# Editing a minibinder against an AlpA family regulator

The target, an AlpA family transcriptional regulator from Pseudovibrio (possibly one domain of it): MLNSKPRQLSFTPRGFSRVEAAQYIGVSVGLFAEMITKQFMPEPRLMNTRKVWDIRELDKAFDELPYSNQPANSANSNLPRDFV

The starting minibinder, 67 residues long: SEAEEIFEKLFEKVKRRVTKNTSPLEIETVMFKIIDEDKDGNYLKIFADILDDVADEIIKRVKKELQ

The predicted pose of the binder on its target:
């Protein structure tokens, strides 16, 4: 059997390093840093002194990104990712 | 060492683009943009596992030298 729980741990960790988070989202580390500054991507959590990004927070932030034909700047804001 | 030399090159590039009033977050972002510009990927080859620690050291050195 082979099945589900161990596969989650084998393939996709819950916590990502900066390089892993940027790669997961599909951007360079520089663009990822800009997105954090503009609050389009989350700041990391700390595990002791280590900065770690939670995949759930990355997914939520990704889902809130505008589509290419949307006027994201119609909000024209440095509004945080918590528009809500 | 090679790591120290590359760190100093990275630091000098960051230092040229920031001021004493630049926030730590912005200094860090500048560093990552410089890393993006590195077509050979040399910074990532050496620093990927400790990238955020490198950023913290860059911030510390900038604050020290631009005070």
């Amino acid at each position: 059997m082979l099945n589900s729980k161990p596969r989650q741990l084998s393939f996709t960790p819950r916590g990502f390093s900066r390089v892993e988070a940027a790669q997961y989202i599909g951007v360079s580390v520089g663009l990822f840093a800009e997105m954090i500054t503009k609050q389009f991507m989350p700041e990391p959590r700390l595990m002791n002194t280590r900065k770690v990004w939670d995949i759930r927070e990355l997914d939520k932030a990704f889902d809130e990104l505008p589509y290419s034909n949307q006027p994201a700047n119609s909000a024209n804001s440095n509004l945080p990712r918590d528009f809500v | 060492s090679e790591a120290e030399e590359i760190f100093e090159k990275l630091f000098e590039k960051v230092k040229r683009r920031v001021t004493k009033n630049t926030s730590p977050l912005e200094i860090e972002t500048v560093m990552f943009k410089i890393i993006d510009e590195d077509k050979d990927g040399n910074y990532l080859k050496i620093f990927a596992d400790i990238l955020d620690d490198v950023a913290d050291e860059i911030i510390k050195r900038v604050k020290k030298e631009l005070q």

The target site combines a small nonpolar patch (Val29, Gly30, Ala33) with positive Arg18 and Lys51, negative Glu34, and polar Ser28 and Thr37. The starting binder meets it mainly through helix 2, with Asp52 reaching in from helix 4.

All structures and outcomes here come from computation, not from experiment. Each design is compared with the parent sequence, meaning the best one so far. Residues belong to the binder unless marked as the target's.

## Design 1

Would K45L be a step backward for this binder?

Prediction: No, more like standing still, and the edit is not kept. Neither lysine nor leucine at this helix 3 position holds a target contact, which may be why removing the charge matters little.

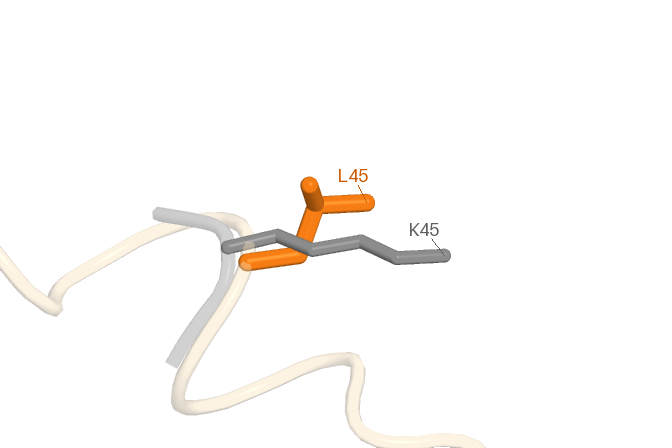
K45L, with the old side chain gray and the new one orange; target residues, blue in close-ups, are too distant to appear here. The close-ups each come from a single predicted structure, whose polar contacts are dashed; the text counts only contacts that most of the models share.

## Design 2

Does E2K bring about stronger predicted binding than that of the parent sequence?

Prediction: No, computed binding is about the same, so Glu2 stays. The edit reverses a charge in helix 1, where neither side chain engages the target.

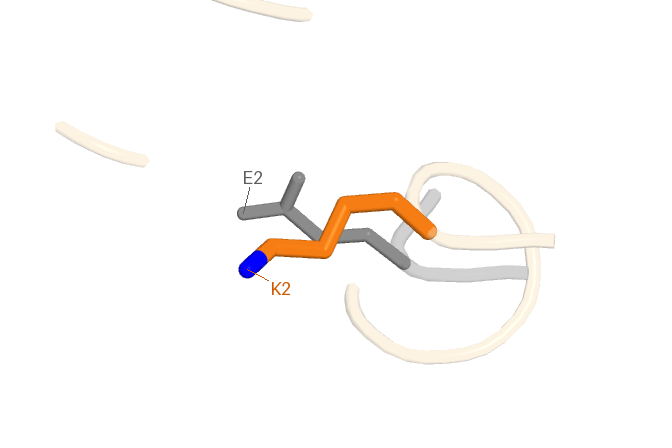
E2K, with no target residue near enough to draw.

## Design 3

Could F47Y boost the binder's modelled affinity?

Prediction: Yes, it is expected to boost binding, and Tyr47 joins the parent sequence. The edit adds a hydroxyl to an aromatic ring in helix 3. Neither ring touches the target steadily, so the contacts do not explain the gain.

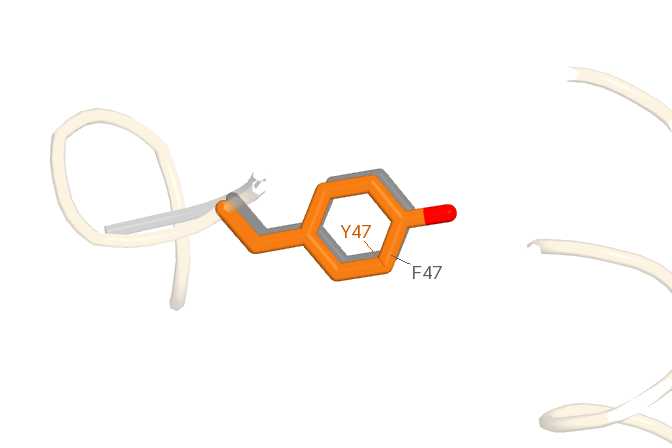
F47Y, with no target residue in drawing range.

## Design 4

Where does the T29Q variant land relative to the parent sequence?

Prediction: Far below it, so Thr29 stays. This helix 2 threonine rests against target Ala33. Glutamine instead hydrogen bonds to target Thr37, and Lys33 stops packing against target Glu34. A compact side chain seems to fit here better than a long one, even one that finds a polar partner.

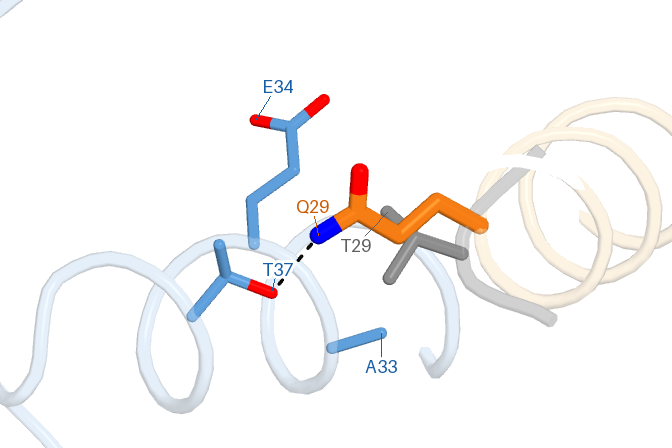
T29Q beside target Ala33, Glu34 and Thr37.

## Design 5

Would L51S set this binder back?

Prediction: Yes, computed binding worsens greatly, and Leu51 is retained. In helix 4, leucine lies against target Val19, whereas the small, polar serine holds no contact. Asp52 also loses its salt bridge to target Arg18.

New contacts fail to compensate: Thr29 meets target Glu34, Tyr47 meets target Val19, and Asp52 hydrogen bonds to the backbone of target Lys51. Leucine's nonpolar bulk may both cover the valine and position the neighbouring Asp52.

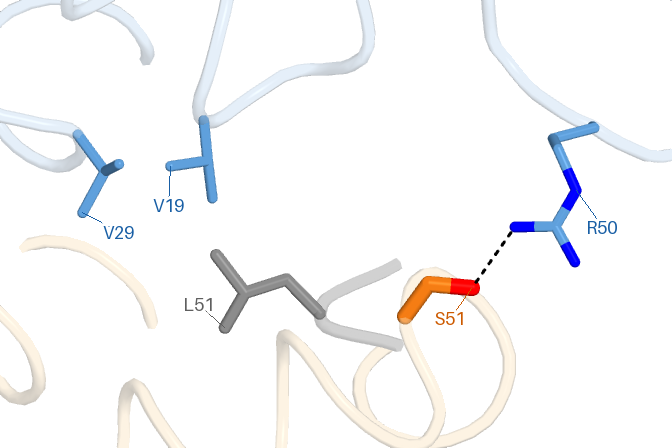
L51S with target Val19, Val29 and Arg50.

## Design 6

Do D36N, L51I and D52Y together strengthen predicted binding?

Prediction: No, modelled binding weakens sharply, and the edits are dropped. In the parent sequence, Asp36 in helix 2 hydrogen bonds to target Ser28 and the backbone of target Gly30. Leu51 covers target Val19, while Asp52 pairs with target Arg18 and leans on target Lys51.

The variant cannot be placed reliably on the target, so its contacts are unknown. Removing two negative charges and reshaping the leucine could each contribute.

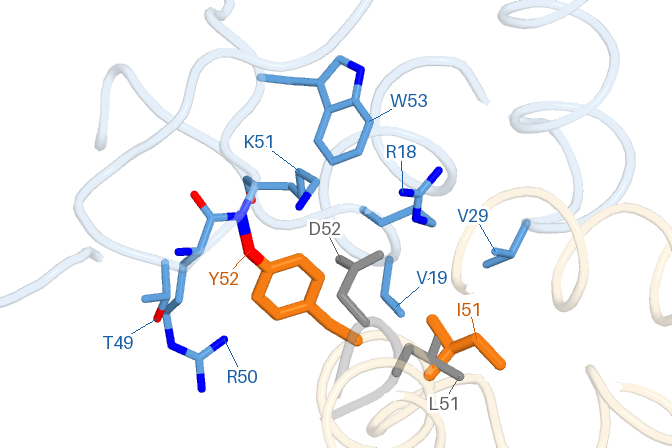
D52Y and L51I amid target residues including Arg18, Val19 and Lys51.

## Design 7

Could M31F with A48D raise the expected affinity?

Prediction: Yes, modelled binding improves, and both edits carry forward. Position 31 in helix 2 has no lasting target contact before or after. In a loop, Ala48 grazes target Val19, while Asp48 has no steady partner.

The new contacts arise elsewhere. The Leu25 backbone hydrogen bonds to target Thr37, and Thr29 bonds to the backbone of target Ala33 and packs against target Glu34. Helix 2 may sit more snugly, though neither edit can be credited alone.

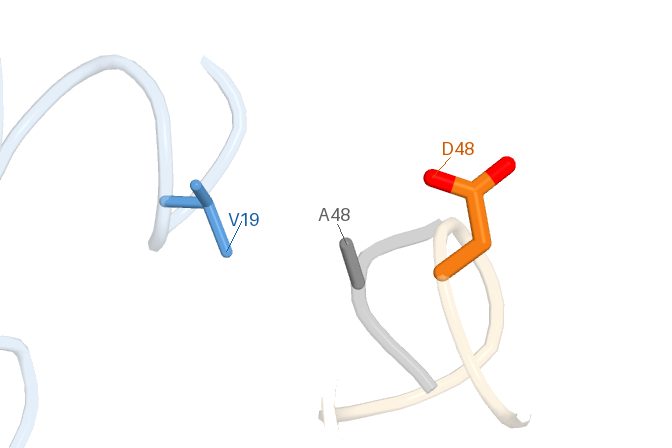
A48D near target Val19.

## Design 8

Where does the variant with L44F and I59A stand against the parent sequence?

Prediction: Below it, and neither edit is kept. Position 44 in helix 3 only brushes target Val19 as either leucine or phenylalanine, and position 59 in helix 4 stays out of the interface. The contacts leave the decline unexplained, although a larger residue at 44 or a smaller one at 59 could disturb the binder's own packing.

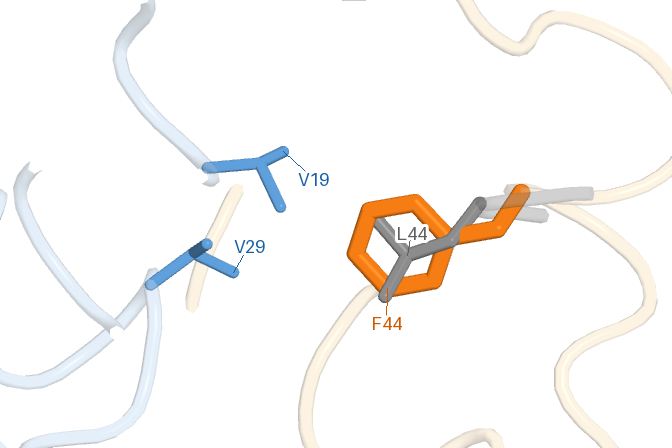
L44F with target Val19 and Val29.

## Design 9

Would F31M with D52E be a step backward?

Prediction: No, the design holds about level, and the parent sequence stands. Asp52 packs against target Arg18 and Lys51 but forms a salt bridge only with the arginine. The longer glutamate bridges to both, and position 31 remains out of contact.

Meanwhile, Leu25 trades its backbone hydrogen bond to target Thr37 for packing, and Ile35 loses touch with target Val29. Gains and losses may cancel, and either acid appears workable at 52.

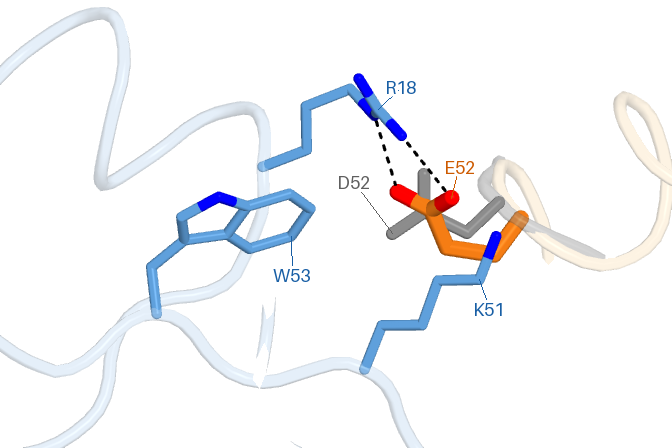
D52E with target Arg18, Lys51 and Trp53.

## Design 10

Do F31M, I46M and K60E bring about tighter computed binding?

Prediction: No, binding is expected to weaken, so none is adopted. These positions, in helices 2, 3 and 4 respectively, hold no target contact before or after. Yet Leu25 loses its hydrogen bond to target Thr37, and Thr29 loses its bond to target Ala33 and its packing against target Glu34. These contacts arrived in design 7, again suggesting that edits outside the interface affect how helix 2 sits.

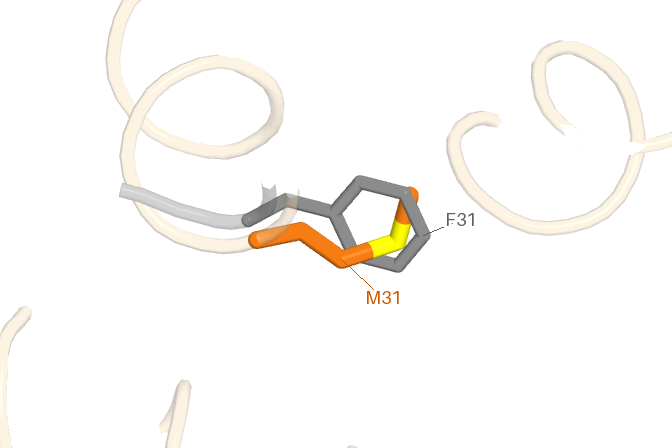
F31M, with no target residue close enough to show.

## Design 11

Could E26G, F32N and L44Y boost predicted affinity?

Prediction: No, they are expected to reduce it greatly and are discarded. In the parent sequence, Glu26 and Leu44 only skim target Thr37 and Val19 respectively, whereas Phe32 in helix 2 nestles against target Arg18, Val29 and Ala33.

No dependable bound arrangement emerges for the variant. Replacing a broad nonpolar ring with a small amide is a plausible cause, though glycine may also loosen helix 2.

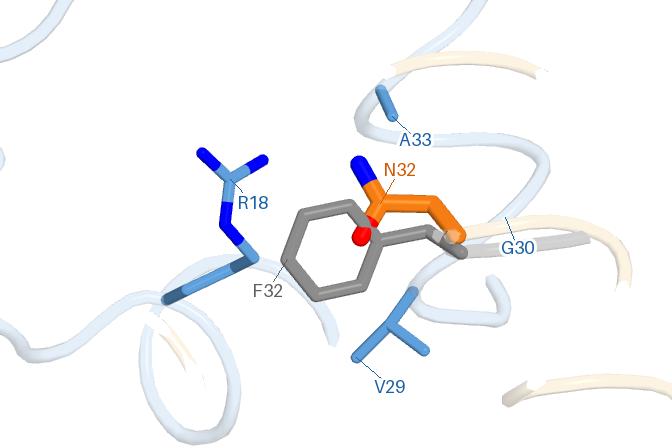
F32N, with the variant overlaid on the earlier design's pose, beside target Arg18, Val29, Gly30 and Ala33.

## Design 12

Where do K33L, D36E and D52L leave the binder relative to the parent sequence?

Prediction: Far below it, and all are set aside. Lys33 in helix 2 packs against target Gly30 and Glu34, forming a salt bridge with the latter, and Asp52 bridges to target Arg18. Leucine can replace neither charge pair. Asp36 hydrogen bonds to target Ser28 and the backbone of target Val29 and Gly30, a spacing that glutamate may overshoot. These remain inferences, since the variant's placement is uncertain.

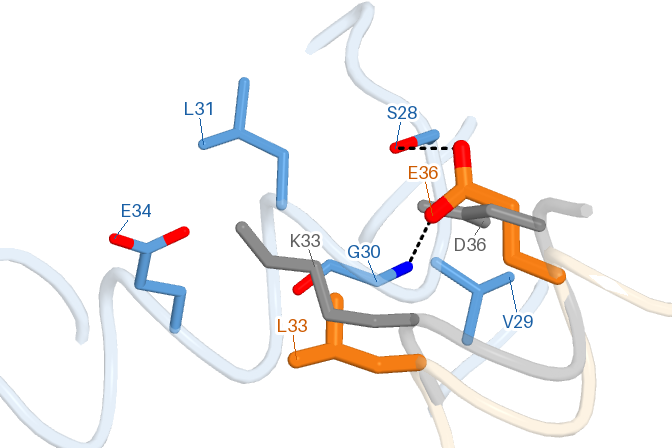
D36E and K33L with target Ser28, Val29, Gly30, Leu31 and Glu34.

## Design 13

Would F32D with I35V be a setback?

Prediction: Yes, modelled binding worsens severely, and the parent sequence is unchanged. Phe32 and Ile35, a turn apart on helix 2, both press against target Val29. Aspartate puts a charge where the ring covered nonpolar surface, and valine shortens the neighbour's reach. The variant has no convincing fit, which suggests that nearby target Arg18 is not enough to make an acid welcome here.

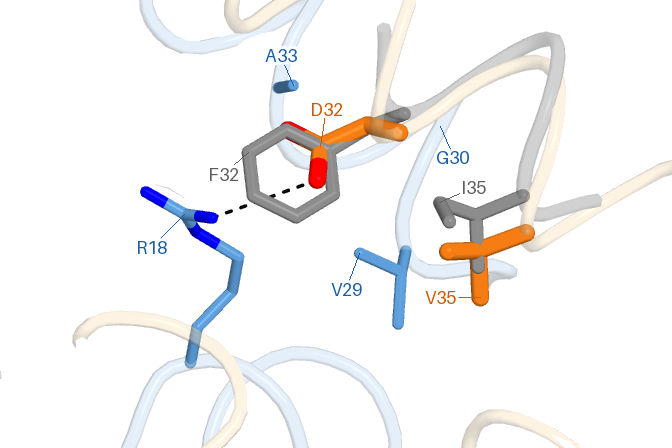
F32D and I35V with target Arg18, Val29, Gly30 and Ala33.

## Design 14

Do E28D, K33Q and D36Q yield stronger predicted binding?

Prediction: No, computed binding is far weaker, and the edits are left behind. Glu28 in helix 2 forms salt bridges with target Arg18 and Lys51, which the shorter aspartate may struggle to reach. The glutamines remove the charge that pairs Lys33 with target Glu34 and alter the group that Asp36 offers target Ser28 and the adjoining backbone. The variant's position on the target is unresolved, but polarity alone seems insufficient.

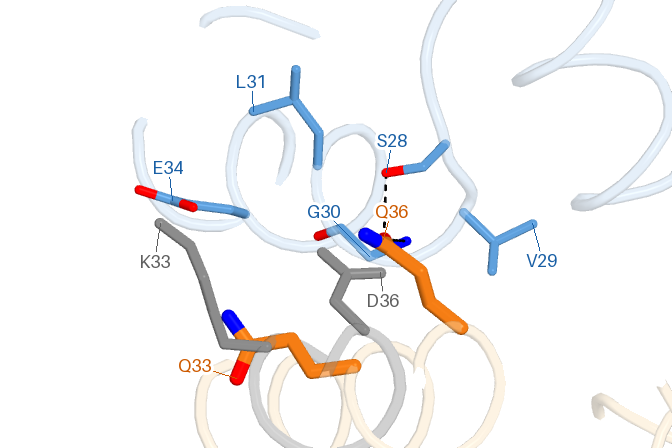
D36Q and K33Q with target Ser28, Val29, Gly30, Leu31 and Glu34.

## Design 15

Could E28F with D49S improve modelled affinity?

Prediction: No, expected binding drops steeply, and neither edit survives. Phenylalanine cannot reproduce the salt bridges from Glu28 to target Arg18 and Lys51. Asp49, in a loop, has only a glancing contact with target Arg50, so losing Glu28 is the likelier cause. The edits are not tested separately, however, and the modelled complex is too uncertain to show new contacts.

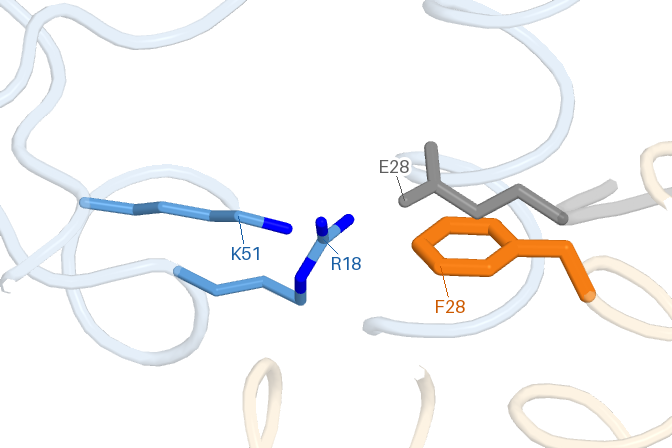
E28F beside target Arg18 and Lys51.

## Design 16

Where does the variant with A3V, I34A and E65D land relative to the parent sequence?

Prediction: Above it, and it becomes the new parent sequence. These positions, in helices 1, 2 and 4 respectively, have no steady target contact in either form. Elsewhere, Leu44 now packs against target Val29. A small adjustment among the helices may allow this nonpolar contact, but no single edit can claim it.

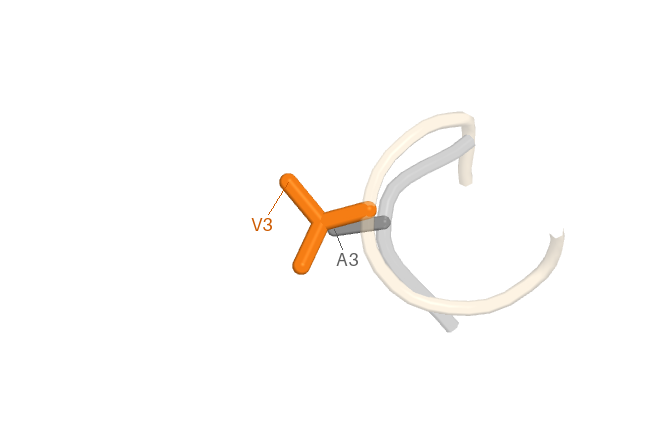
A3V, with no target residue near enough to appear.

## Design 17

Would E28P, L44E and D56E be a step backward?

Prediction: Yes, computed binding worsens greatly, and the edits are not kept. Pro28 gives up the salt bridges to target Arg18 and Lys51 and merely grazes target Ala33. Proline may also distort helix 2, where Thr29 loses its hydrogen bond to the backbone of that alanine.

The charged Glu44 loses leucine's packing against target Val29. In helix 4, Glu56 lacks the salt bridge that Asp56 makes with target Lys51, despite having the same charge. Any of these losses could contribute.

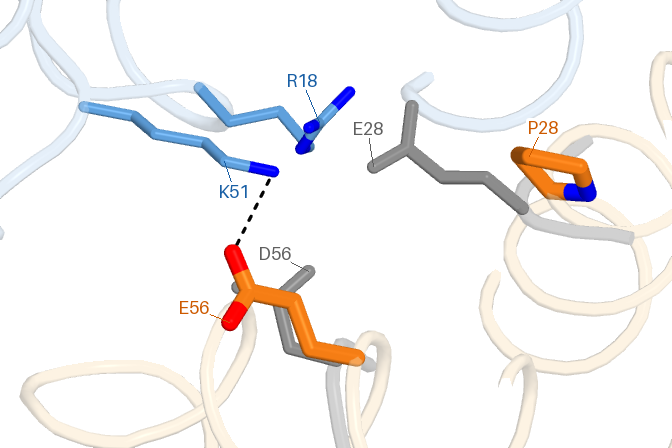
E28P and D56E with target Arg18 and Lys51.

## What does this target want from a binder?

The best design overall is design 16, which carries A3V, M31F, I34A, F47Y, A48D and E65D. It is predicted to bind far better than the start, with a confidently modelled interface.

Its sequence: SEVEEIFEKLFEKVKRRVTKNTSPLEIETVFFKAIDEDKDGNYLKIYDDILDDVADEIIKRVKKDLQ

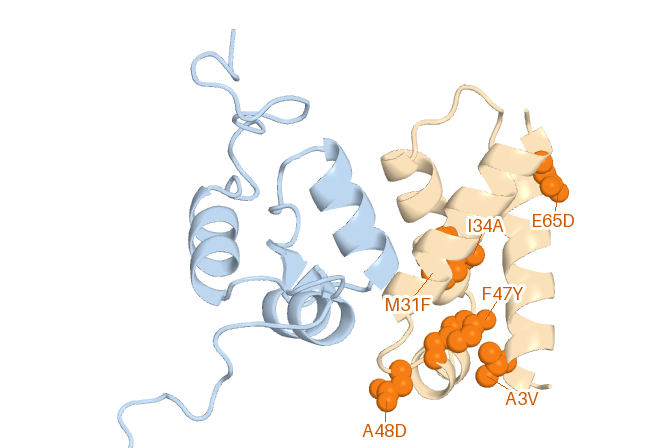
The final complex, with the target pale blue, the binder pale orange and side chains that differ from the start as orange spheres.

The predictions favor a nonpolar centre, with aromatic Phe32 and aliphatic Ile35 and Leu44 around target Val29, and they prefer leucine to serine at 51. Around that centre they favor complementary charges: Glu28, an acid at 52 and Asp56 toward the target's Arg18 and Lys51 pair, and Lys33 toward target Glu34. Short polar side chains complete the fit, with Thr29 at target Ala33 and Thr37, and Asp36 at target Ser28 and the adjoining backbone. The Leu25 backbone also bonds to target Thr37.

The predictions disfavor glutamine at 29, and combinations that put a small polar residue at 32 or strip away the interface charges. Most of these preferences are inferred from grouped edits. Every improvement comes from positions with little or no target contact, so the computed results favor preserving the contact residues while varying those that may support them.